The target is immunity protein 26 of a polymorphic toxin system from Flavobacteriaceae: MKSPLNIEIIENNGGGHNDLLFEIPKLIGQQKFDTYYFALAIEPKHGIAEIKNAVARLIDSWNKKQAELKNGQVIYLPIDFSDQYTGCLRVEKKNDLTLSYGFSRREGWRGDPMNPVDYFESITDFNSINEKSITVNQLEFEKCLTEIIEKLKSK

The starting design is a 93-residue minibinder: GEKIYVKDISKETMLKKLREAKEKGLAVLFYIETKRGVQIYIAEVIDVSVDKKGHIFIANEIVYEYDEEKGEFVEDNPKPFYPDHIVAFIILD

Predicted structure:
Amino acid sequence: MKSPLNIEIIENNGGGHNDLLFEIPKLIGQQKFDTYYFALAIEPKHGIAEIKNAVARLIDSWNKKQAELKNGQVIYLPIDFSDQYTGCLRVEKKNDLTLSYGFSRREGWRGDPMNPVDYFESITDFNSINEKSITVNQLEFEKCLTEIIEKLKSK
Amino acid sequence: GEKIYVKDISKETMLKKLREAKEKGLAVLFYIETKRGVQIYIAEVIDVSVDKKGHIFIANEIVYEYDEEKGEFVEDNPKPFYPDHIVAFIILD
């Protein structure tokens, strides 16, 4: 059974690079993002469990914000925190959710990735990576995010 | 192709050349200024657009980054390049 979105954290000895697996099978193939800026936002001495928890806090923030959407509203859910851009999922509500993936020039190091409120409604320069978008049921999206959070917090 | 420094050309010329590369299916080698210094990428350009404020966005697929420790290009994610970060580029023909 395929989720609309998958997130996984792996151990690769890369210092917080290429260890956040992200995919939306119907939209964008698997990407290898970084947990580096999550690691900088938590205690210096931490293990993979703390990194997973930090990412889970991001996804929890996504879930709370998307649940507040009203028809016609758009939010940006950041995930690829990079030096020179932030990769974001754009979510537009028109009964269901329309998802697309793209980028903002907002530098991913400037904030707290576990408290992404500055991205949700404040991105003004979003550019999609391509012309693709998908529609997902909001309750199914919410369930998907909840399951990702539970998976990240499990041992 | 020849190395083209972004500071030496107009935004219109950059757009034209990158759109031609996209249309012809030609890869592009980019020199990108980052916090780690200048990084080298080889990418296939999939979109070159200008937003309402005139800012150029370059979306890239099939991205490879030069890894100096390995001495080779390694696969990287699709990513944007923005003109003010691009030092130079070479259209690979």
């Amino acid at each position: 059974m395929k989720s609309p979105l998958n997130i996984e954290i792996i151990e690769n000895n890369g210092g917080g690079h290429n260890d956040l697996l992200f995919e939306i099978p119907k939209l964008i193939g698997q990407q290898k993002f970084d947990t580096y800026y999550f690691a900088l936002a938590i205690e210096p001495k931490h293990g993979i469990a703390e990194i997973k928890n930090a990412v889970a806090r991001l996804i929890d923030s996504w879930n709370k914000k998307q649940a507040e959407l009203k028809n016609g509203q758009v939010i940006y859910l950041p995930i690829d925190f990079s030096d020179q851009y932030t990769g974001c999922l754009r979510v537009e509500k028109k009964n269901d959710l329309t998802l697309s993936y793209g980028f903002s020039r907002r530098e991913g190091w400037r904030g707290d990735p576990m408290n992404p409120v500055d991205y949700f409604e404040s991105i003004t320069d979003f550019n999609s990576i391509n012309e693709k978008s998908i529609t997902v049921n909001q309750l199914e999206f919410e369930k998907c995010l909840t399951e990702i959070i539970e998976k990240l917090k499990s041992k | 192709g020849e190395k083209i420094y972004v500071k030496d050309i107009s935004k219109e010329t950059m757009l034209k050349k990158l759109r031609e590369a996209k249309e012809k299916g030609l890869a592009v080698l980019f020199y990108i200024e980052t916090k780690r210094g200048v990084q080298i990428y080889i990418a296939e350009v999939i979109d070159v657009s200008v937003d309402k404020k005139g800012h150029i966005f370059i979306a890239n697929e099939i991205v490879y980054e030069y890894d100096e420790e390995k001495g080779e290009f390694v696969e990287d994610n699709p990513k944007p390049f923005y003109p003010d970060h691009i030092v130079a580029f070479i259209i690979l023909d």

The site combines target strand residues, including Q31, K32, F33, Y85 and F103, with loops carrying Q84, R105 and N127 to N130. The binder meets it mainly through F57, A59 and the stretch from N77 to H85. All structures and outcomes here come from computational prediction rather than an assay.

## Trial 1: positions 77 and 80

The binder mutations are N to D at position 77 and P to W at position 80. Loop residue N77 touches target Q31, K32 and F33 and hydrogen-bonds to the K32 backbone, while P80 rests against target Y85 and F103. Predicted binding after these mutations deteriorates sharply. The binder cannot be placed reliably; the new charge, the added bulk or both could be responsible.

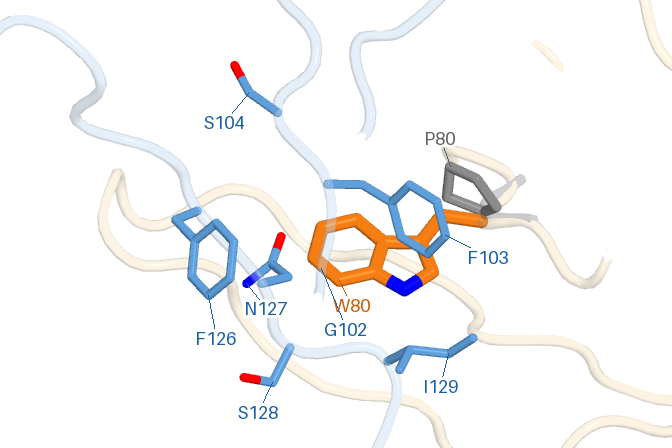
P to W at position 80, overlaid on the earlier pose near target F103 and N127, with the old side chain gray, the new one orange and target residues blue. Only one of the repeated predictions is pictured each time, with dashes for its possible hydrogen bonds; some don't hold up in repeat predictions, and the text doesn't count them.

## Trial 2: position 57

F to Y at position 57 alters a strand residue lying against target F103, N127 and S128. The takeaway is that modelled binding deteriorates. No dependable complex emerges, perhaps because this contact has no room or partner for a hydroxyl.

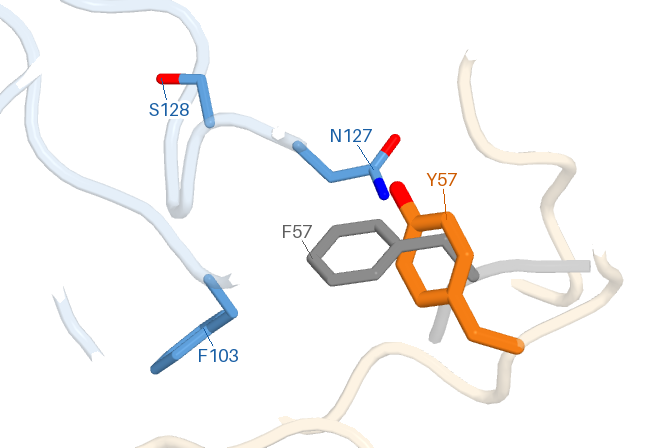
F to Y at position 57, with target F103, N127 and S128.

## Trial 3: position 33

E to K at position 33 reverses the charge of a strand residue whose backbone hydrogen-bonds to target Q84. If we introduce it, we see steady predicted binding. The bond persists, plausibly because it does not need the side chain. The mutation is not kept.

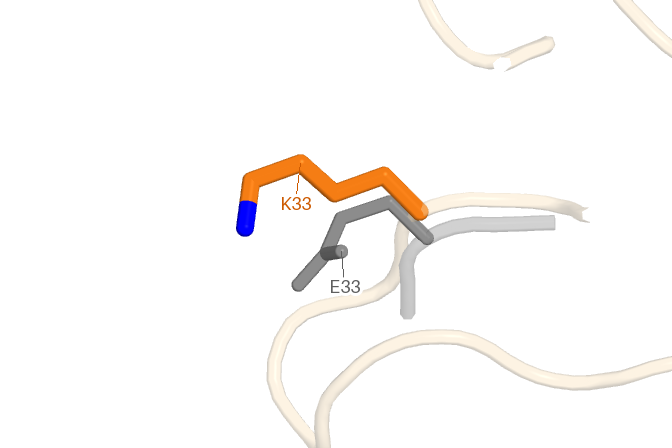
E to K at position 33, with no target residue close enough to draw.

## Trial 4: position 59

A to E at position 59 replaces a strand methyl group touching target I129. Computed binding comes out much weaker than for the best design so far. The binder's placement becomes uncertain, and a long, charged side chain likely fits poorly against isoleucine.

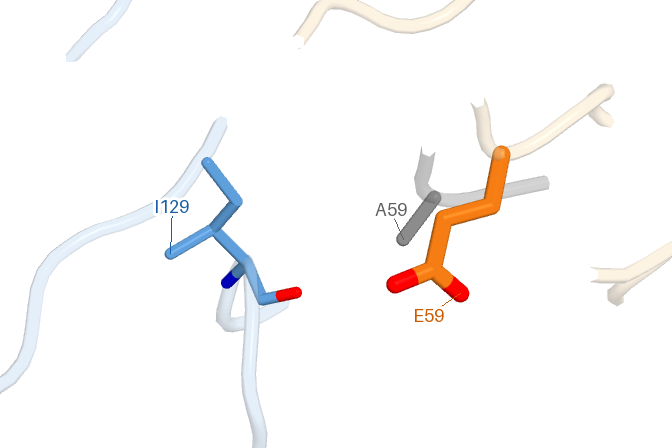
A to E at position 59, with target I129.

## Trial 5: position 57

F to T at position 57 exchanges the ring contacting target F103, N127 and S128 for a small, branched side chain. The variant is predicted to bind worse. There is no trustworthy pose to inspect, but threonine presumably covers too little of this surface.

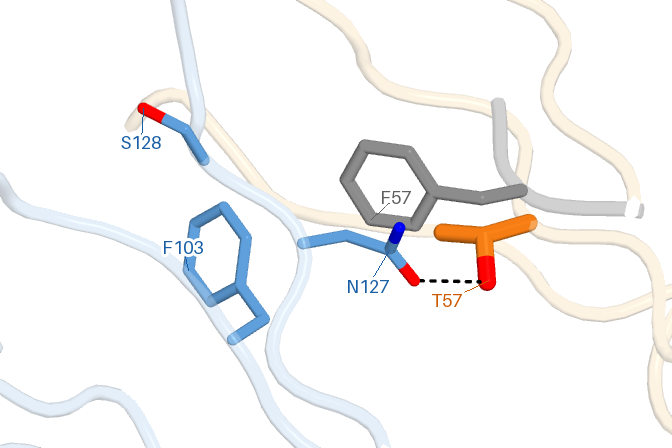
F to T at position 57, with target F103, N127 and S128.

## Trial 6: position 80

P to M at position 80 changes the strand residue seated against target Y85 and F103. This binder is a far weaker predicted hit than the best design so far, with no settled placement. Proline's compact, rigid ring may suit these aromatics better than a larger side chain does.

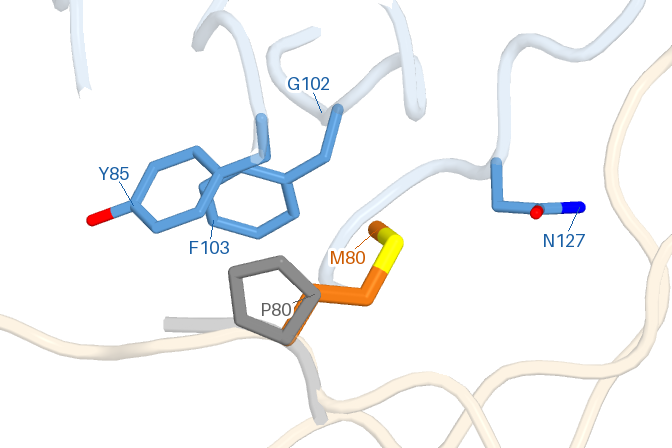
P to M at position 80, overlaid on the earlier pose near target Y85 and F103.

## Trial 7: positions 57, 77 and 80

This trial combines F to V at position 57, N to H at position 77 and P to E at position 80. Together, the original residues contact target Q31 to F33, Y85, F103, N127 and S128. Predicted binding deteriorates greatly. The pose is unreliable, and the loss cannot be assigned to one mutation.

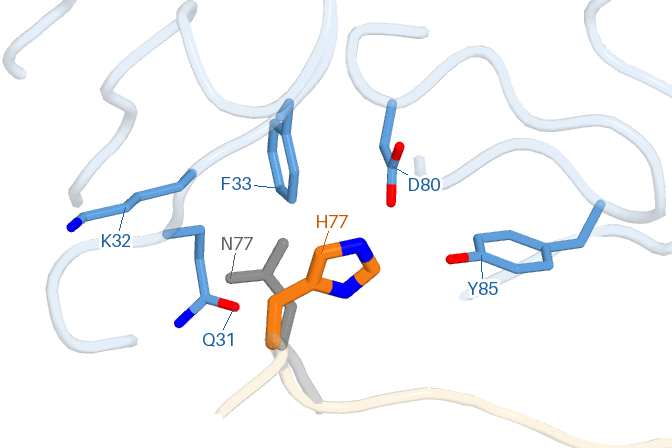
N to H at position 77, overlaid on the earlier pose near target Q31, K32 and F33.

## Trial 8: position 77

N to Q at position 77 lengthens the residue that touches target Q31 to F33 and bonds to the K32 backbone. Here the takeaway is weaker predicted binding. No clear pose results. Since glutamine retains the amide, reach probably matters as well as chemistry.

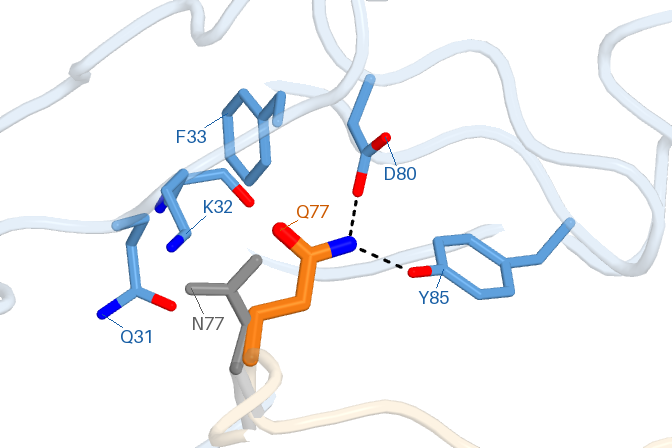
N to Q at position 77, with target Q31, K32 and F33.

## Trial 9: position 47

D to N at position 47 neutralizes a strand residue with no consistent target contact. If we introduce it, we see tighter modelled binding. N47 hydrogen-bonds to the backbone of target I129, plausibly because its amide can donate a bond where aspartate cannot. Elsewhere, binder K35 gains a salt bridge with target E107, and binder H85 trades contact with target Q84 for a hydrogen bond to target R105. The mutation is carried forward.

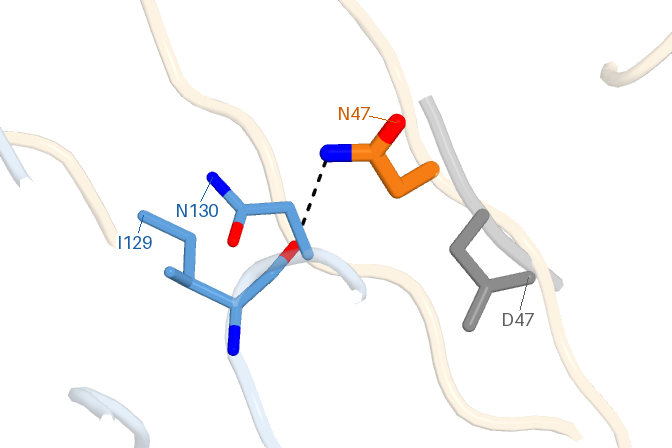
D to N at position 47, with target I129 and N130.

## Trial 10: positions 33, 47 and 57

The mutations are E to R at position 33, N to K at position 47 and F to W at position 57. Beforehand, E33 bonds to target Q84, N47 bonds to target I129, and F57 touches target F103 and N127. Predicted binding comes out weaker than for the best design so far.

K47 forms a salt bridge with target E131 in place of the backbone bond. W57 touches and hydrogen-bonds to target N127 but leaves F103, and R33 loses target Q84. Binder N77 picks up contact with target Q31, while the binder's K35 salt bridge, A59 packing and H85 hydrogen bond disappear. The losses seem to outweigh the gains, though no mutation is isolated.

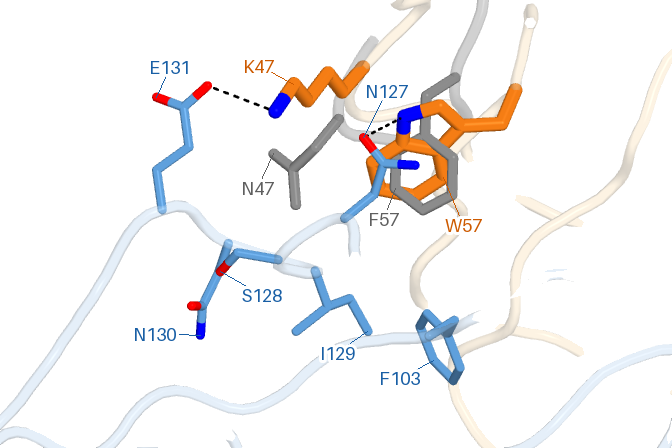
F to W at position 57 and N to K at position 47, with target F103, N127, I129 and E131.

## Trial 11: positions 14, 40 and 45

M to L at position 14, I to T at position 40 and V to D at position 45 fall in a helix, a strand and a loop, respectively. None of these residues holds a target contact. The variant is expected to bind better, and all three mutations are kept. The new residues make no lasting contact either, so the interface does not explain the gain.

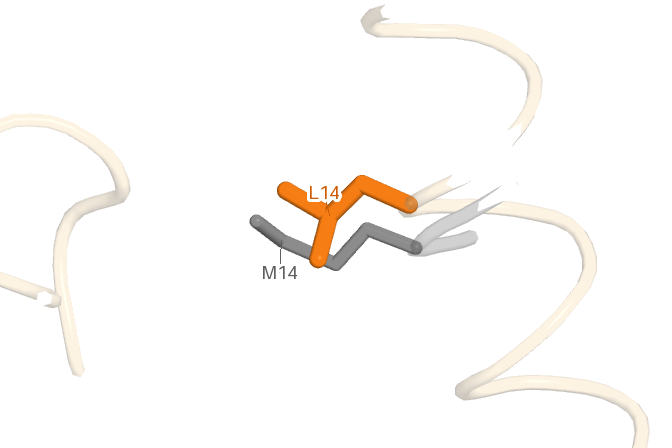
M to L at position 14, with no target residue close enough to draw.

## Trial 12: position 53

K to E at position 53 reverses a loop charge that only grazes target T124. This binder is a predicted hit comparable to the best design so far, and is not kept. E53 has no stable partner on the target, suggesting that this peripheral position matters little.

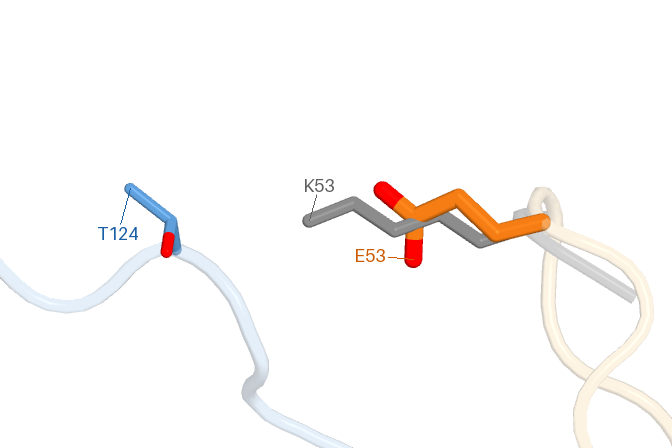
K to E at position 53, with target T124.

## Trial 13: position 82

Y to A at position 82 removes a loop's aromatic ring from beside target R105. Computed binding deteriorates severely, and the binder has no well-defined placement. The ring probably gives arginine a broad surface that a methyl group cannot supply.

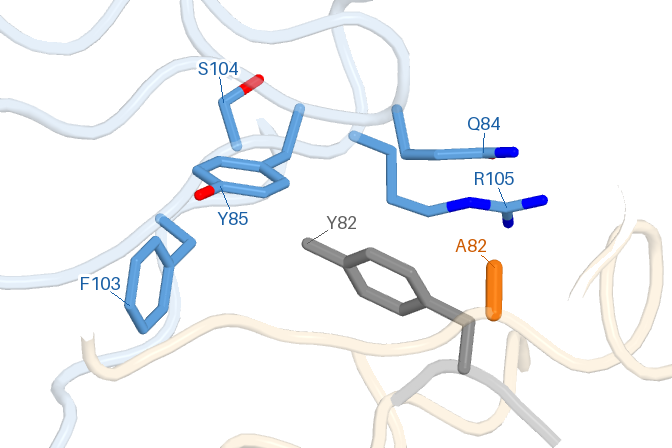
Y to A at position 82, with target Y85, F103 and R105.

## Trial 14: positions 29 and 35

L to E at position 29 comes with K to Y at position 35. Strand residue L29 has no regular target contact, while loop residue K35 forms a salt bridge with target E107. The takeaway is that predicted binding improves, and both mutations are carried forward. Y35 hydrogen-bonds to target E107 and lies against target D83; E29 remains unengaged. Tyrosine's mix of packing and bonding is a plausible cause, but neither mutation is tested alone.

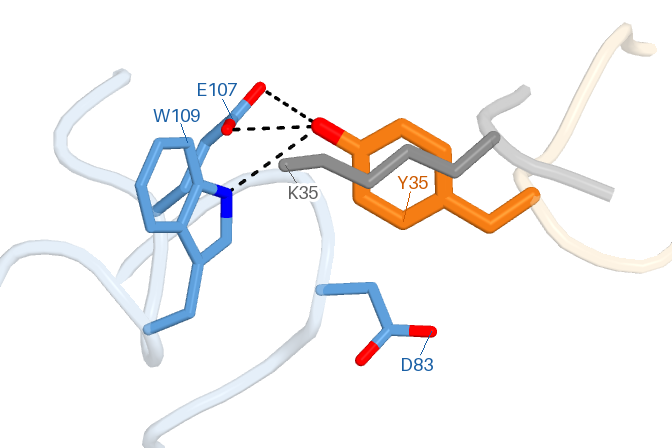
K to Y at position 35, with target D83, E107 and W109.

## Trial 15: position 51

D to F at position 51 changes a strand residue that brushes target N127. If we introduce it, we see much looser predicted binding. F51 contacts target D125 and N127, but binder E61 loses its packing and hydrogen bond with target N130. A bulky nonpolar ring may shift how this polar loop meets the binder.

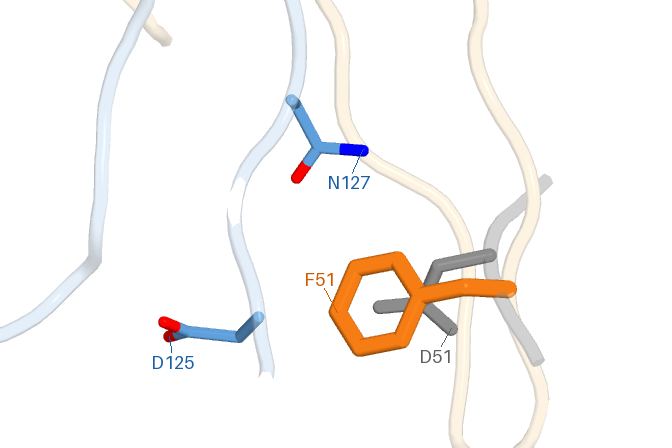
D to F at position 51, with target D125 and N127.

## Trial 16: position 78

P to V at position 78 alters a loop residue touching target Q31 and I129. Modelled binding comes out stronger than for the best design so far, and the mutation is kept. V78 retains both contacts, reaches target F103 and makes a backbone hydrogen bond to target Q31. Valine has the backbone NH that proline lacks, which may enable that bond, and its branched side chain likely suits the hydrophobic patch.

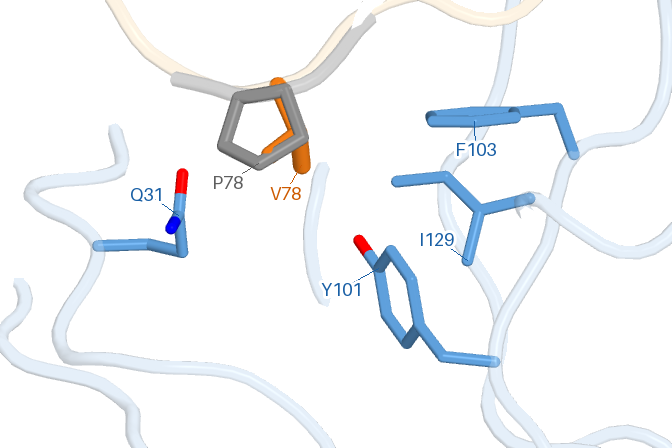
P to V at position 78, with target Q31, Y101, F103 and I129.

## Trial 17: position 82

Y to F at position 82 removes the hydroxyl from the ring beside target R105. The variant is predicted to bind worse. F82 still touches target R105 and adds target Y85, so the contacts alone do not explain the drop. Alongside the larger loss with alanine, this suggests that both ring and hydroxyl contribute.

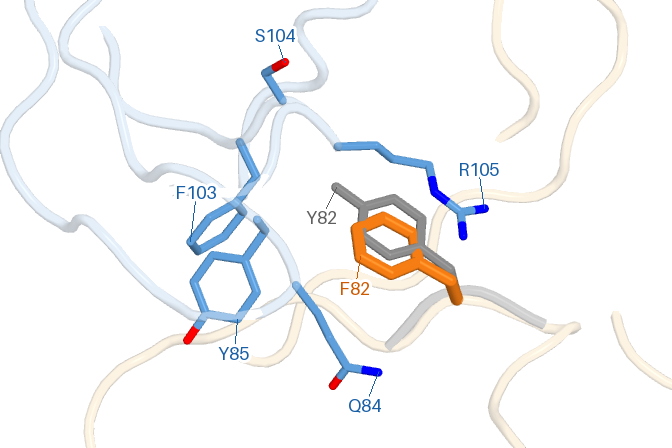
Y to F at position 82, with target Y85, F103 and R105.

## The resulting design

The overall best design comes from trial 16: GEKIYVKDISKETLLKKLREAKEKGLAVEFYIETYRGVQTYIAEDINVSVDKKGHIFIANEIVYEYDEEKGEFVEDNVKPFYPDHIVAFIILD

It carries L14, E29, Y35, T40, D45, N47 and V78 as its new residues. Its predicted binding is far better than the starting design's, and its interface is modelled with confidence.

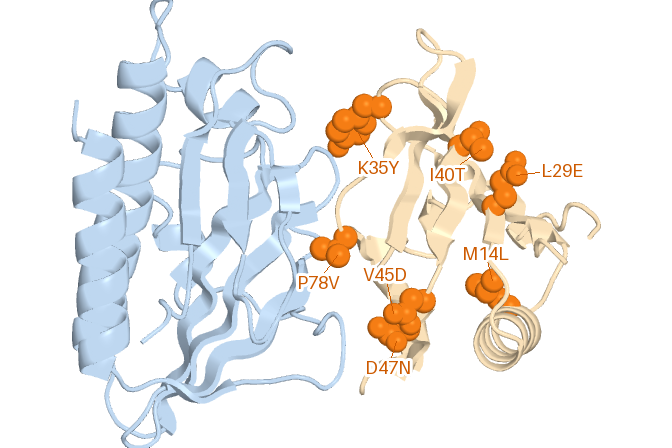
The final complex, with the target pale blue, the binder pale orange and side chains that differ from the start as orange spheres.

## What this target wants

Against target Y85, F103 and I129, the predictions favor closely fitted nonpolar binder residues: phenylalanine at 57, alanine at 59, valine at 78 and proline at 80. Around these, they favor asparagines at 47 and 77 that bond to the target backbone, and tyrosine at 82 against target R105. Tyrosine at 35, facing target D83 and E107, is favored at least in combination with binder E29. The best model also retains the salt bridge from binder D84 to target R105 and the hydrogen bond from binder E61 to target N130.

The predictions tolerate lysine at 33 and glutamate at 53. They argue against resizing 57 or 80, lengthening 77, placing a long charged residue at 59, trimming 82 or putting a bulky nonpolar ring at 51.